# Designing a minibinder against a DUF3168 domain-containing protein

The target is a DUF3168 domain-containing protein from Bifidobacteriaceae.

Target sequence: MKTIEETVITYLNTDGRIDGFEASGLVPQNATSSSSFITVEKNGTSISDRKRIYAISASIYAPSQIKAAEAADALALTLIAMPEHVENVASVIIDTVTIYPDPDTPYHHRFMVNFRINTPL

Starting binder: SAAAVAILFLAAAVNYILTVIQAKKGKLSEEDKEEIKELLRFIVKRLREVGVDPRESFDRIVAEQEGFPEEYVEQLRKFFEEVVGE

Structure prediction before any mutation:
Amino acid sequence: MKTIEETVITYLNTDGRIDGFEASGLVPQNATSSSSFITVEKNGTSISDRKRIYAISASIYAPSQIKAAEAADALALTLIAMPEHVENVASVIIDTVTIYPDPDTPYHHRFMVNFRINTPL
Amino acid sequence: SAAAVAILFLAAAVNYILTVIQAKKGKLSEEDKEEIKELLRFIVKRLREVGVDPRESFDRIVAEQEGFPEEYVEQLRKFFEEVVGE
């Protein structure tokens, strides 16, 4: 049985792929400040009206702020399209975008897209 | 929904840029200025592509910002006006 994180990661590496960005659950071990990638983290789960609701964060890491912005825009749009490609996903809602640079890490151009996925129980 | 996403990106950028200006106490390098304008150009382009008025959206979002000295908000506004006027 796939977790919702695995479902999102598979989608972002296949039908929802953003060119040059591979999705995973953890920061890749060999990542540097020149690396481009997406991390996926589940923040919570709730149940309402025969649906399971997942709160999820996807973080874009890129070598420049503009590359991260472009990829984060594409990410938000491809997540909205997820129900058209993934069985058992009823809807996706983008809640917020945060620009989250960290001058102390090698992946310092970081955008975070926070979203909810609704699935049938 | 594309329009809603573009507005979310503008809000994120406004907050980020104000945070950068404040961290640097209003003393931005030329590189800092160009990075800020490059980000704003991307977002203004996206807003226009999805039919959202950049000035109206910017004014609303800036009015909701709290905790930033007015002088830094005015620096951001000058960058935004420069970009919109290109």

All structures and effects on binding described here are computed predictions, not measurements.

## Helix 1 along the target's strands, with neighbours on helix 2

Q: How does L8H+L39W compare with the starting design, the first reference?

A: Predicted affinity decreases sharply. In the reference, binder Leu8 rests on target Ile94 and Thr96, while binder Leu39 only grazes target Ala69, Ile99 and Phe111. The variant cannot be placed reliably on the target, so its contacts cannot show which change is responsible.

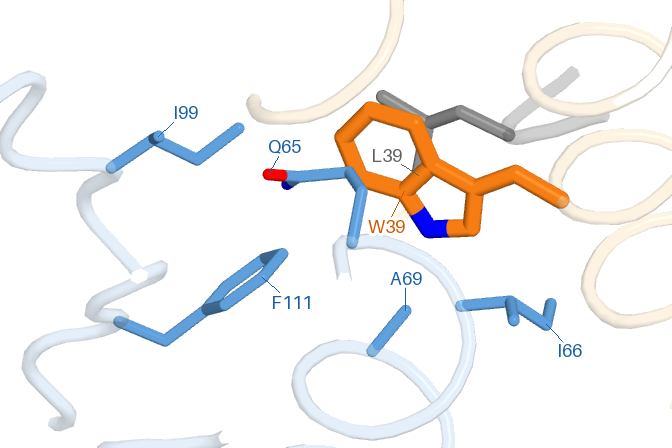
L39W near target Gln65, Ala69, Ile99 and Phe111, with the old side chain gray, the new one orange and target residues blue. Only one of the repeated predictions is pictured each time, with dashes for its possible hydrogen bonds; some don't hold up in repeat predictions, and the text doesn't count them.

Q: What happens with L8H+E38G?

A: The pair is predicted to impair binding severely. Binder His8 lies against target Val97 instead of Ile94 and Thr96, and glycine gives up nearly all of binder Glu38's contact with target Ile66. Binder Phe42 also leaves Ile66, and binder Tyr16 loses its hydrogen bond to target Gln65.

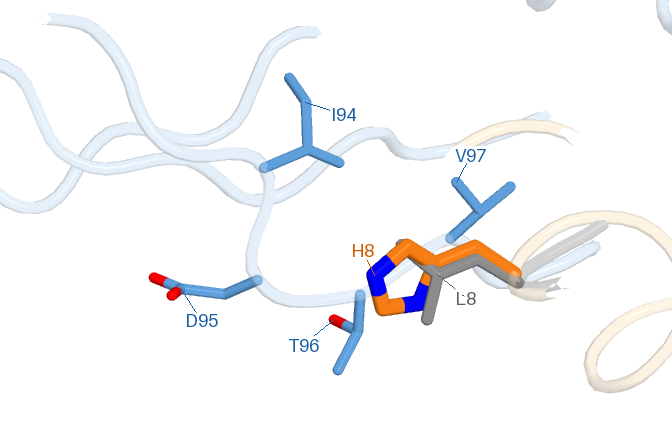
L8H beside target Ile94, Asp95, Thr96 and Val97.

Q: What is the effect of A12K+A13I?

A: This variant scores far below the reference. Binder Ala12 normally sits against target Val97 and Ile99, and binder Ala13 just reaches Ile99. No dependable complex emerges after the changes, perhaps because larger side chains cannot fit between helix and strand.

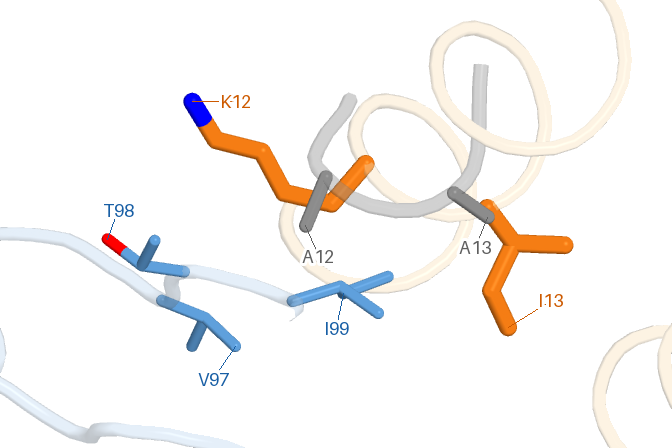
A12K and A13I opposite target Val97, Thr98 and Ile99.

Q: How does L8H fare alone?

A: It is predicted to diminish binding. Binder His8 forms a hydrogen bond to the backbone of target Ile94 and touches target Val97, but leucine's packing is gone, as is the bond from binder Tyr16 to target Gln65. A polar contact seems a poor substitute for hydrophobic packing here.

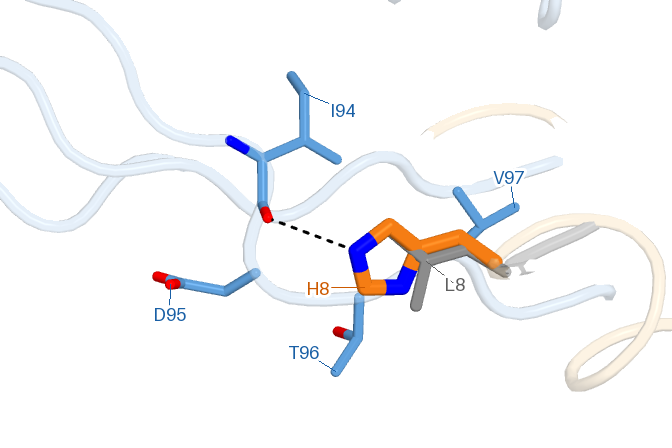
L8H alongside target residues Ile94 to Val97.

## Helix 2 and position 2 along the target's helix

Q: What does A2V+F42S do?

A: It is predicted to be very harmful. Binder Val2 makes fuller contact with target Leu77 than alanine does. However, binder Phe42 spans target Ile66, Ala69, Glu70 and Asp73, whereas serine scarcely reaches Glu70. Losing the ring is the likelier cause, although the pair does not isolate it.

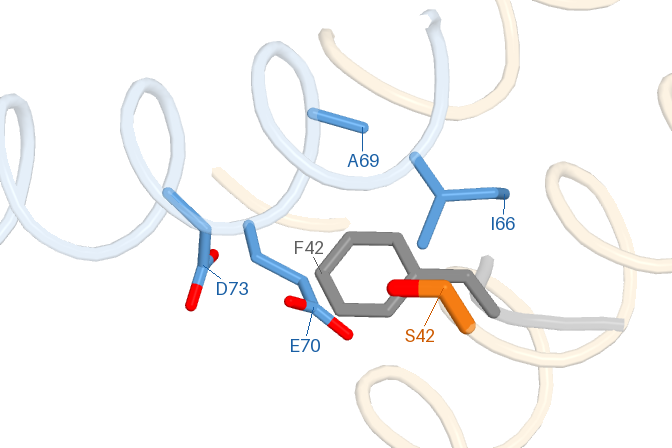
F42S facing target Ile66, Ala69, Glu70 and Asp73.

Q: Where does A2L+R46D stand?

A: It scores below the reference. Binder Leu2 settles against target Leu77, but the salt bridge from binder Arg46 to target Asp73 gives way to two negative charges side by side. Their repulsion plausibly outweighs the added packing. Binder Ala12 also loses contact with target Ile99.

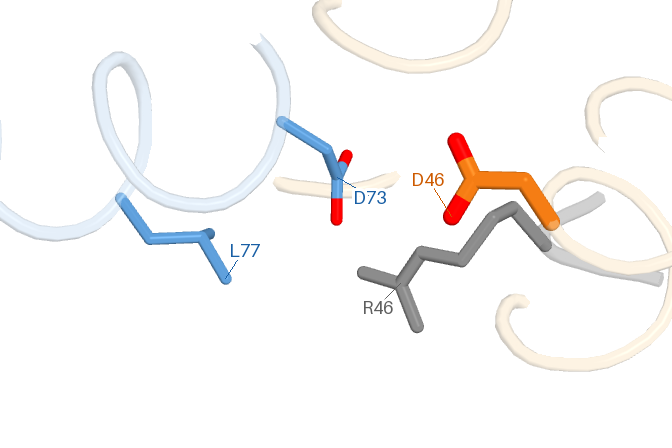
R46D with target Asp73 and Leu77.

Q: What follows from E38Y+L39V?

A: Predicted affinity decreases greatly. The changes replace binder Glu38, which leans on target Ile66, with a bulky ring, and binder Leu39 with a shorter residue less suited to helices. The modelled complex is too uncertain to explain the loss.

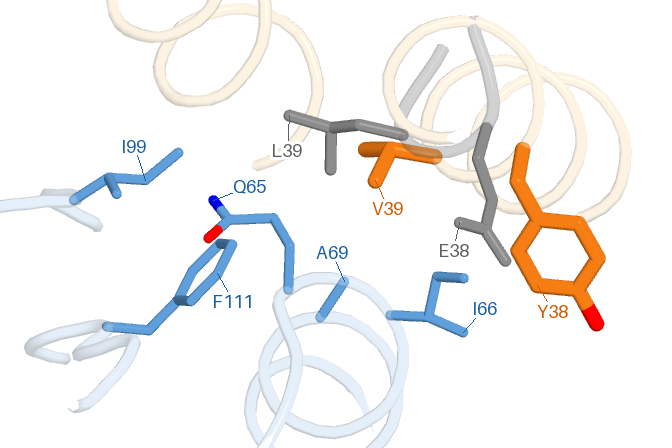
E38Y and L39V near target Gln65, Ile66, Ala69, Ile99 and Phe111.

Q: How does L39I affect the design?

A: It is predicted to impair binding strongly. Binder Ile39 presses on target Gln65, while binder Tyr16 loses its hydrogen bond to that residue and binder Glu38 leaves target Ile66. Isoleucine matches leucine in size but branches nearer the backbone, so shape appears to matter even at this lightly touching position.

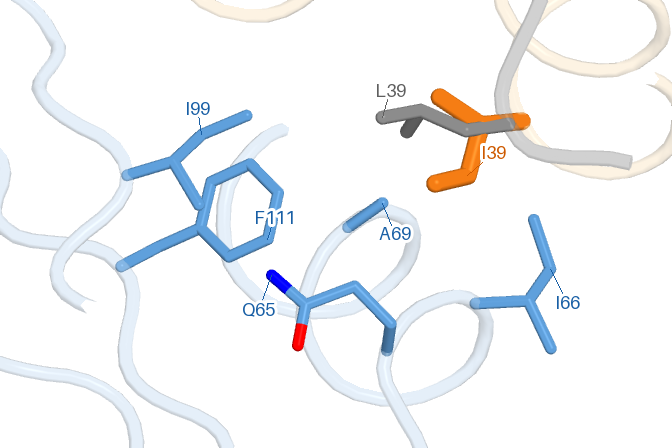
L39I among target Gln65, Ile66, Ala69, Ile99 and Phe111.

Q: What is predicted for F42L?

A: The change is predicted to diminish binding substantially. Binder Leu42 keeps target Ala69 and Glu70 but misses Ile66 and Asp73, and binder Tyr16 loses both its bond to target Gln65 and its contact with target Pro101. Hydrophobicity alone seems insufficient without the reach of an aromatic ring.

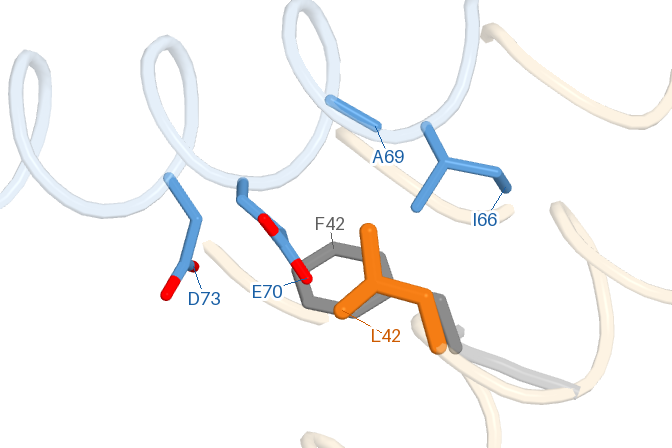
F42L opposite target Ile66, Ala69, Glu70 and Asp73.

## Helix 1 between the target's helix and strands

Q: How does F9Y+A13L compare with the reference?

A: It scores far below it. Binder Tyr9 retains phenylalanine's contacts with target Ala72, Asp73, Val97 and Phe111 and adds a hydrogen bond to the backbone of target Ala69. Binder Leu13 reaches target Ile99 and Phe111, though binder Leu8 leaves target Thr96. These mostly added contacts do not explain the result, but crowding is one possibility.

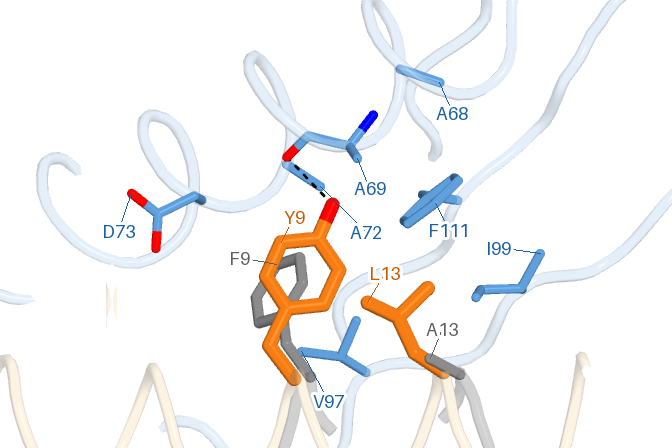
F9Y and A13L with target Ala69, Ala72, Asp73, Val97, Ile99 and Phe111.

Q: What happens with F9L?

A: It is predicted to improve binding, and this variant becomes the reference. Of phenylalanine's partners, binder Leu9 keeps only target Asp73. Around it, binder Val5 gains target Asp73 and Leu77, binder Leu8 trades target Thr96 for Val97, and binder Phe42 releases target Ile66 and Asp73. The smaller side chain may let helix 1 seat more comfortably.

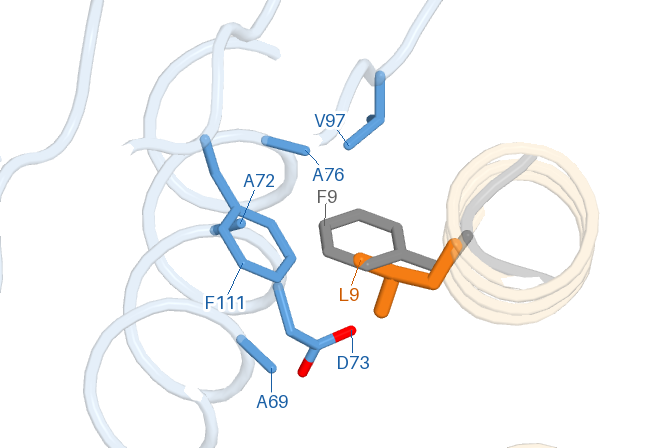
F9L amid target Ala69, Ala72, Asp73, Ala76, Val97 and Phe111.

## The length of helix 1, and the nearby salt bridge

Q: With F9L in place, what does A2F do?

A: Predicted affinity decreases. Binder Phe2 lies against target Leu77, which alanine only brushes, and binder Phe42 regains target Ile66. The contacts offer no clear reason for the decline.

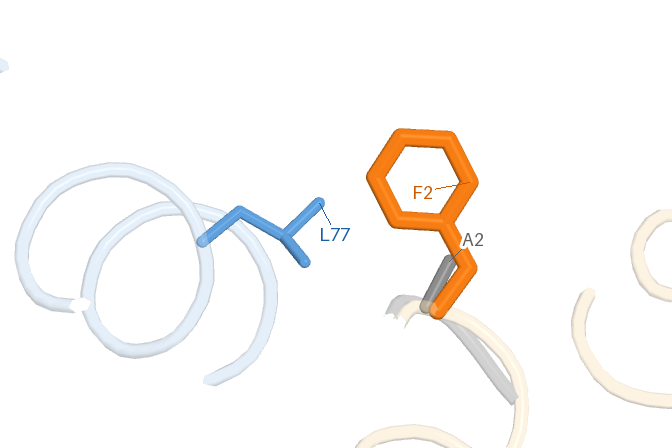
A2F next to target Leu77.

Q: What is the effect of Y16A?

A: It is predicted to be harmless, leaving binding about the same, and is not carried forward. Binder Ala16 keeps target Ile99 but loses Pro101. The backbone of binder Glu35 gains a hydrogen bond to target Gln65, while binder Leu8 leaves target Val97. The tyrosine ring appears dispensable in this reference.

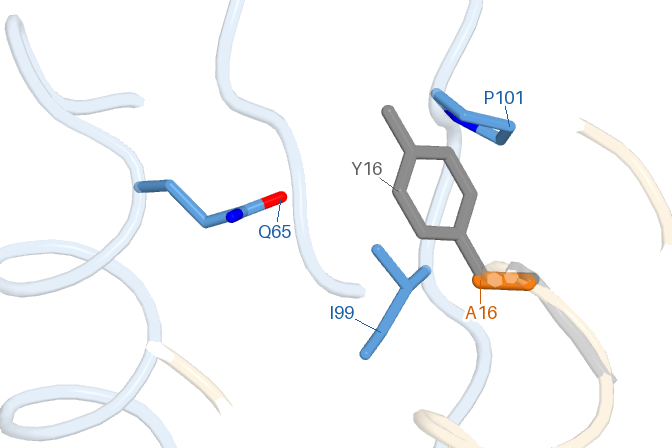
Y16A near target Gln65, Ile99 and Pro101.

Q: How does L8V+L9H fare?

A: The pair is predicted to be very harmful. Binder Val8 keeps target Val97 but exchanges Ile94 for Thr96. Binder His9 touches target Ala69 and Phe111 as well as Asp73, and the Val5 and Phe42 contacts that shifted with F9L revert. A ring at position 9 may undo the earlier seating, though valine could also contribute.

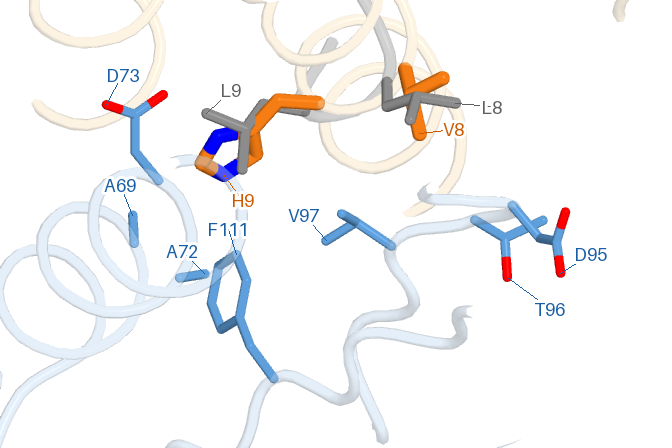
L8V and L9H with target Ala69, Asp73, Thr96, Val97 and Phe111.

Q: What follows from A12H?

A: It is predicted to diminish binding drastically. Binder Ala12 nestles against target Val97, Thr98 and Ile99, and with histidine no reliable binding arrangement is found. Together with the lysine-containing variant, this suggests room for only a small side chain.

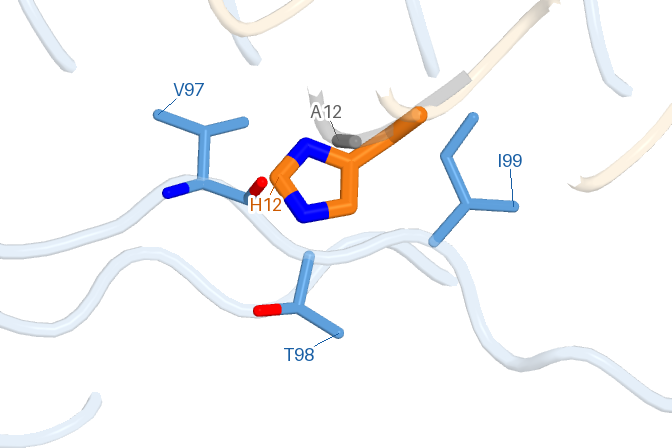
A12H facing target Val97, Thr98 and Ile99.

Q: Where does A2R+R46F stand?

A: It scores far below the reference. Phenylalanine cannot form binder Arg46's salt bridge to target Asp73, and arginine puts a charge where binder Ala2 skims the hydrophobic target Leu77. Either could matter, but the binder's placement is too doubtful to tell.

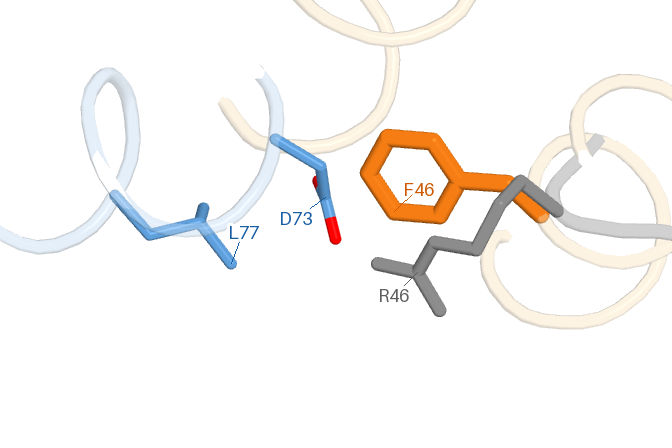
R46F beside target Asp73 and Leu77.

Q: What does Y16V do?

A: Predicted affinity decreases steeply. Like alanine, binder Val16 keeps target Ile99 and loses Pro101, so the missing ring is an unlikely explanation. Binder Ala12 also loses target Thr98. Valine's branch at the β-carbon may disturb the helix or its fit against the strand.

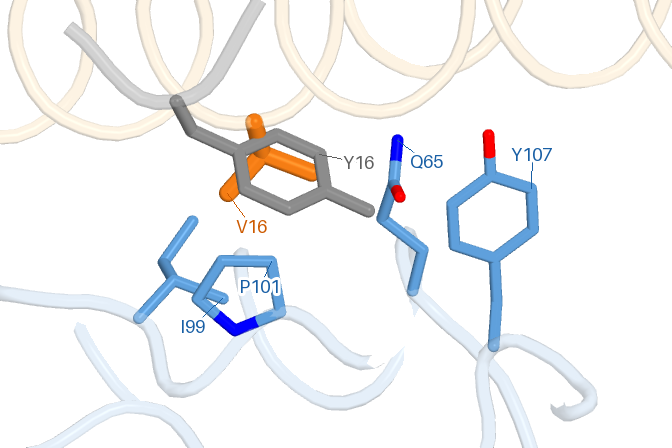
Y16V among target Gln65, Ile99, Pro101 and Tyr107.

Q: What is predicted for Y16I?

A: It is predicted to impair binding severely. Binder Ile16 touches target Ile99 but not Pro101, while binder Leu8 leaves target Ile94 and binder Leu39 leaves target Gln65. With tyrosine and alanine both tolerated, the β-branching shared by valine and isoleucine is the probable problem.

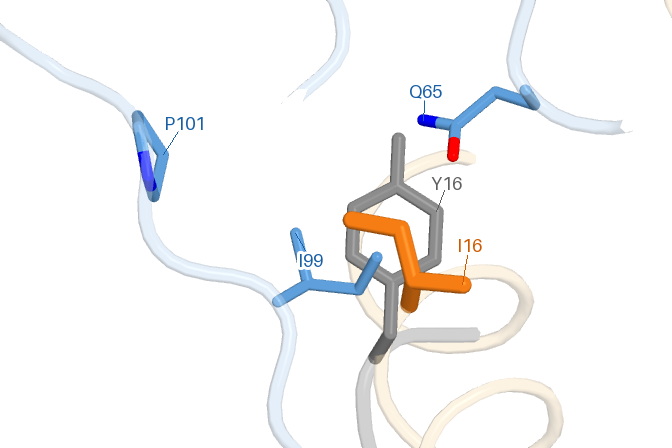
Y16I opposite target Gln65, Ile99 and Pro101.

## Helix 2 and the target's acidic residues

Q: How does I36H+F42Y compare with the reference?

A: The pair is predicted to boost binding and is carried forward. Binder position 36 makes no consistent target contact as either residue. Binder Tyr42 keeps the ring against target Ala69 and Glu70 and adds a hydrogen bond to target Asp73, whose carboxylate suits a hydroxyl donor. That bond is a plausible source of the gain, but neither change is tested alone.

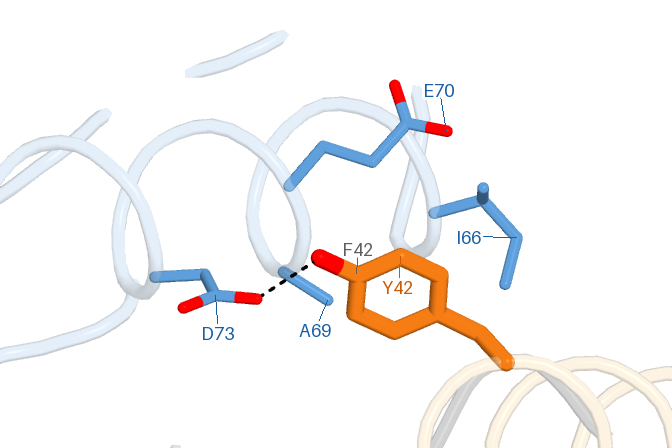
F42Y with target Ile66, Ala69, Glu70 and Asp73.

## The whole interface

The best design carries F9L+I36H+F42Y. Its interface is modelled with confidence, and its predicted binding is far better than that of the starting design.

Final binder: SAAAVAILLLAAAVNYILTVIQAKKGKLSEEDKEEHKELLRYIVKRLREVGVDPRESFDRIVAEQEGFPEEYVEQLRKFFEEVVGE

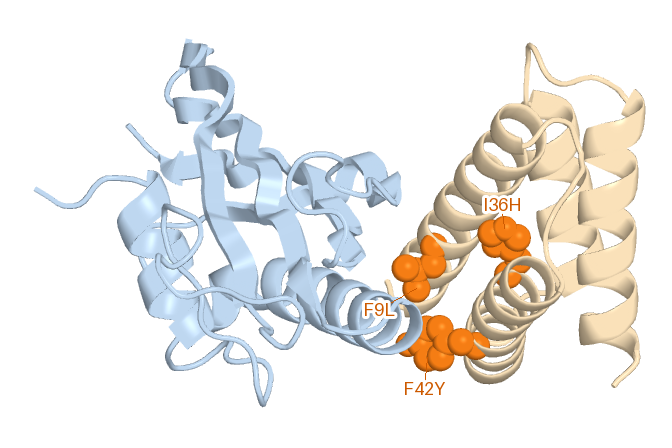
The final complex, with the target pale blue, the binder pale orange and the side chains changed by F9L+I36H+F42Y as orange spheres.

On binder helix 1, the predictions favor compact hydrophobic side chains: Val5 against target Asp73, Ala76 and Leu77, Leu8 against target Ile94, Leu9 against target Asp73, and a small Ala12 against target Val97 to Ile99. Position 16, over target Ile99, accepts tyrosine or alanine.

On binder helix 2, they favor an aromatic ring at position 42 across target Ala69 and Glu70. In the best design, Tyr42 and Arg46 both engage target Asp73, through a hydrogen bond and a salt bridge respectively. Binder Glu35 and Leu39 cover target Gln65, and binder Glu38 meets target Ile66.

Single changes argue against histidine at binder position 8 or 12, phenylalanine at 2, leucine at 42, and β-branched residues at 16 or 39. Paired changes also suggest avoiding polar rings at 9 and keeping the positive charge at 46. Overall, the predictions favor a close fit with polar partners for target Asp73 over bulk that merely adds contacts.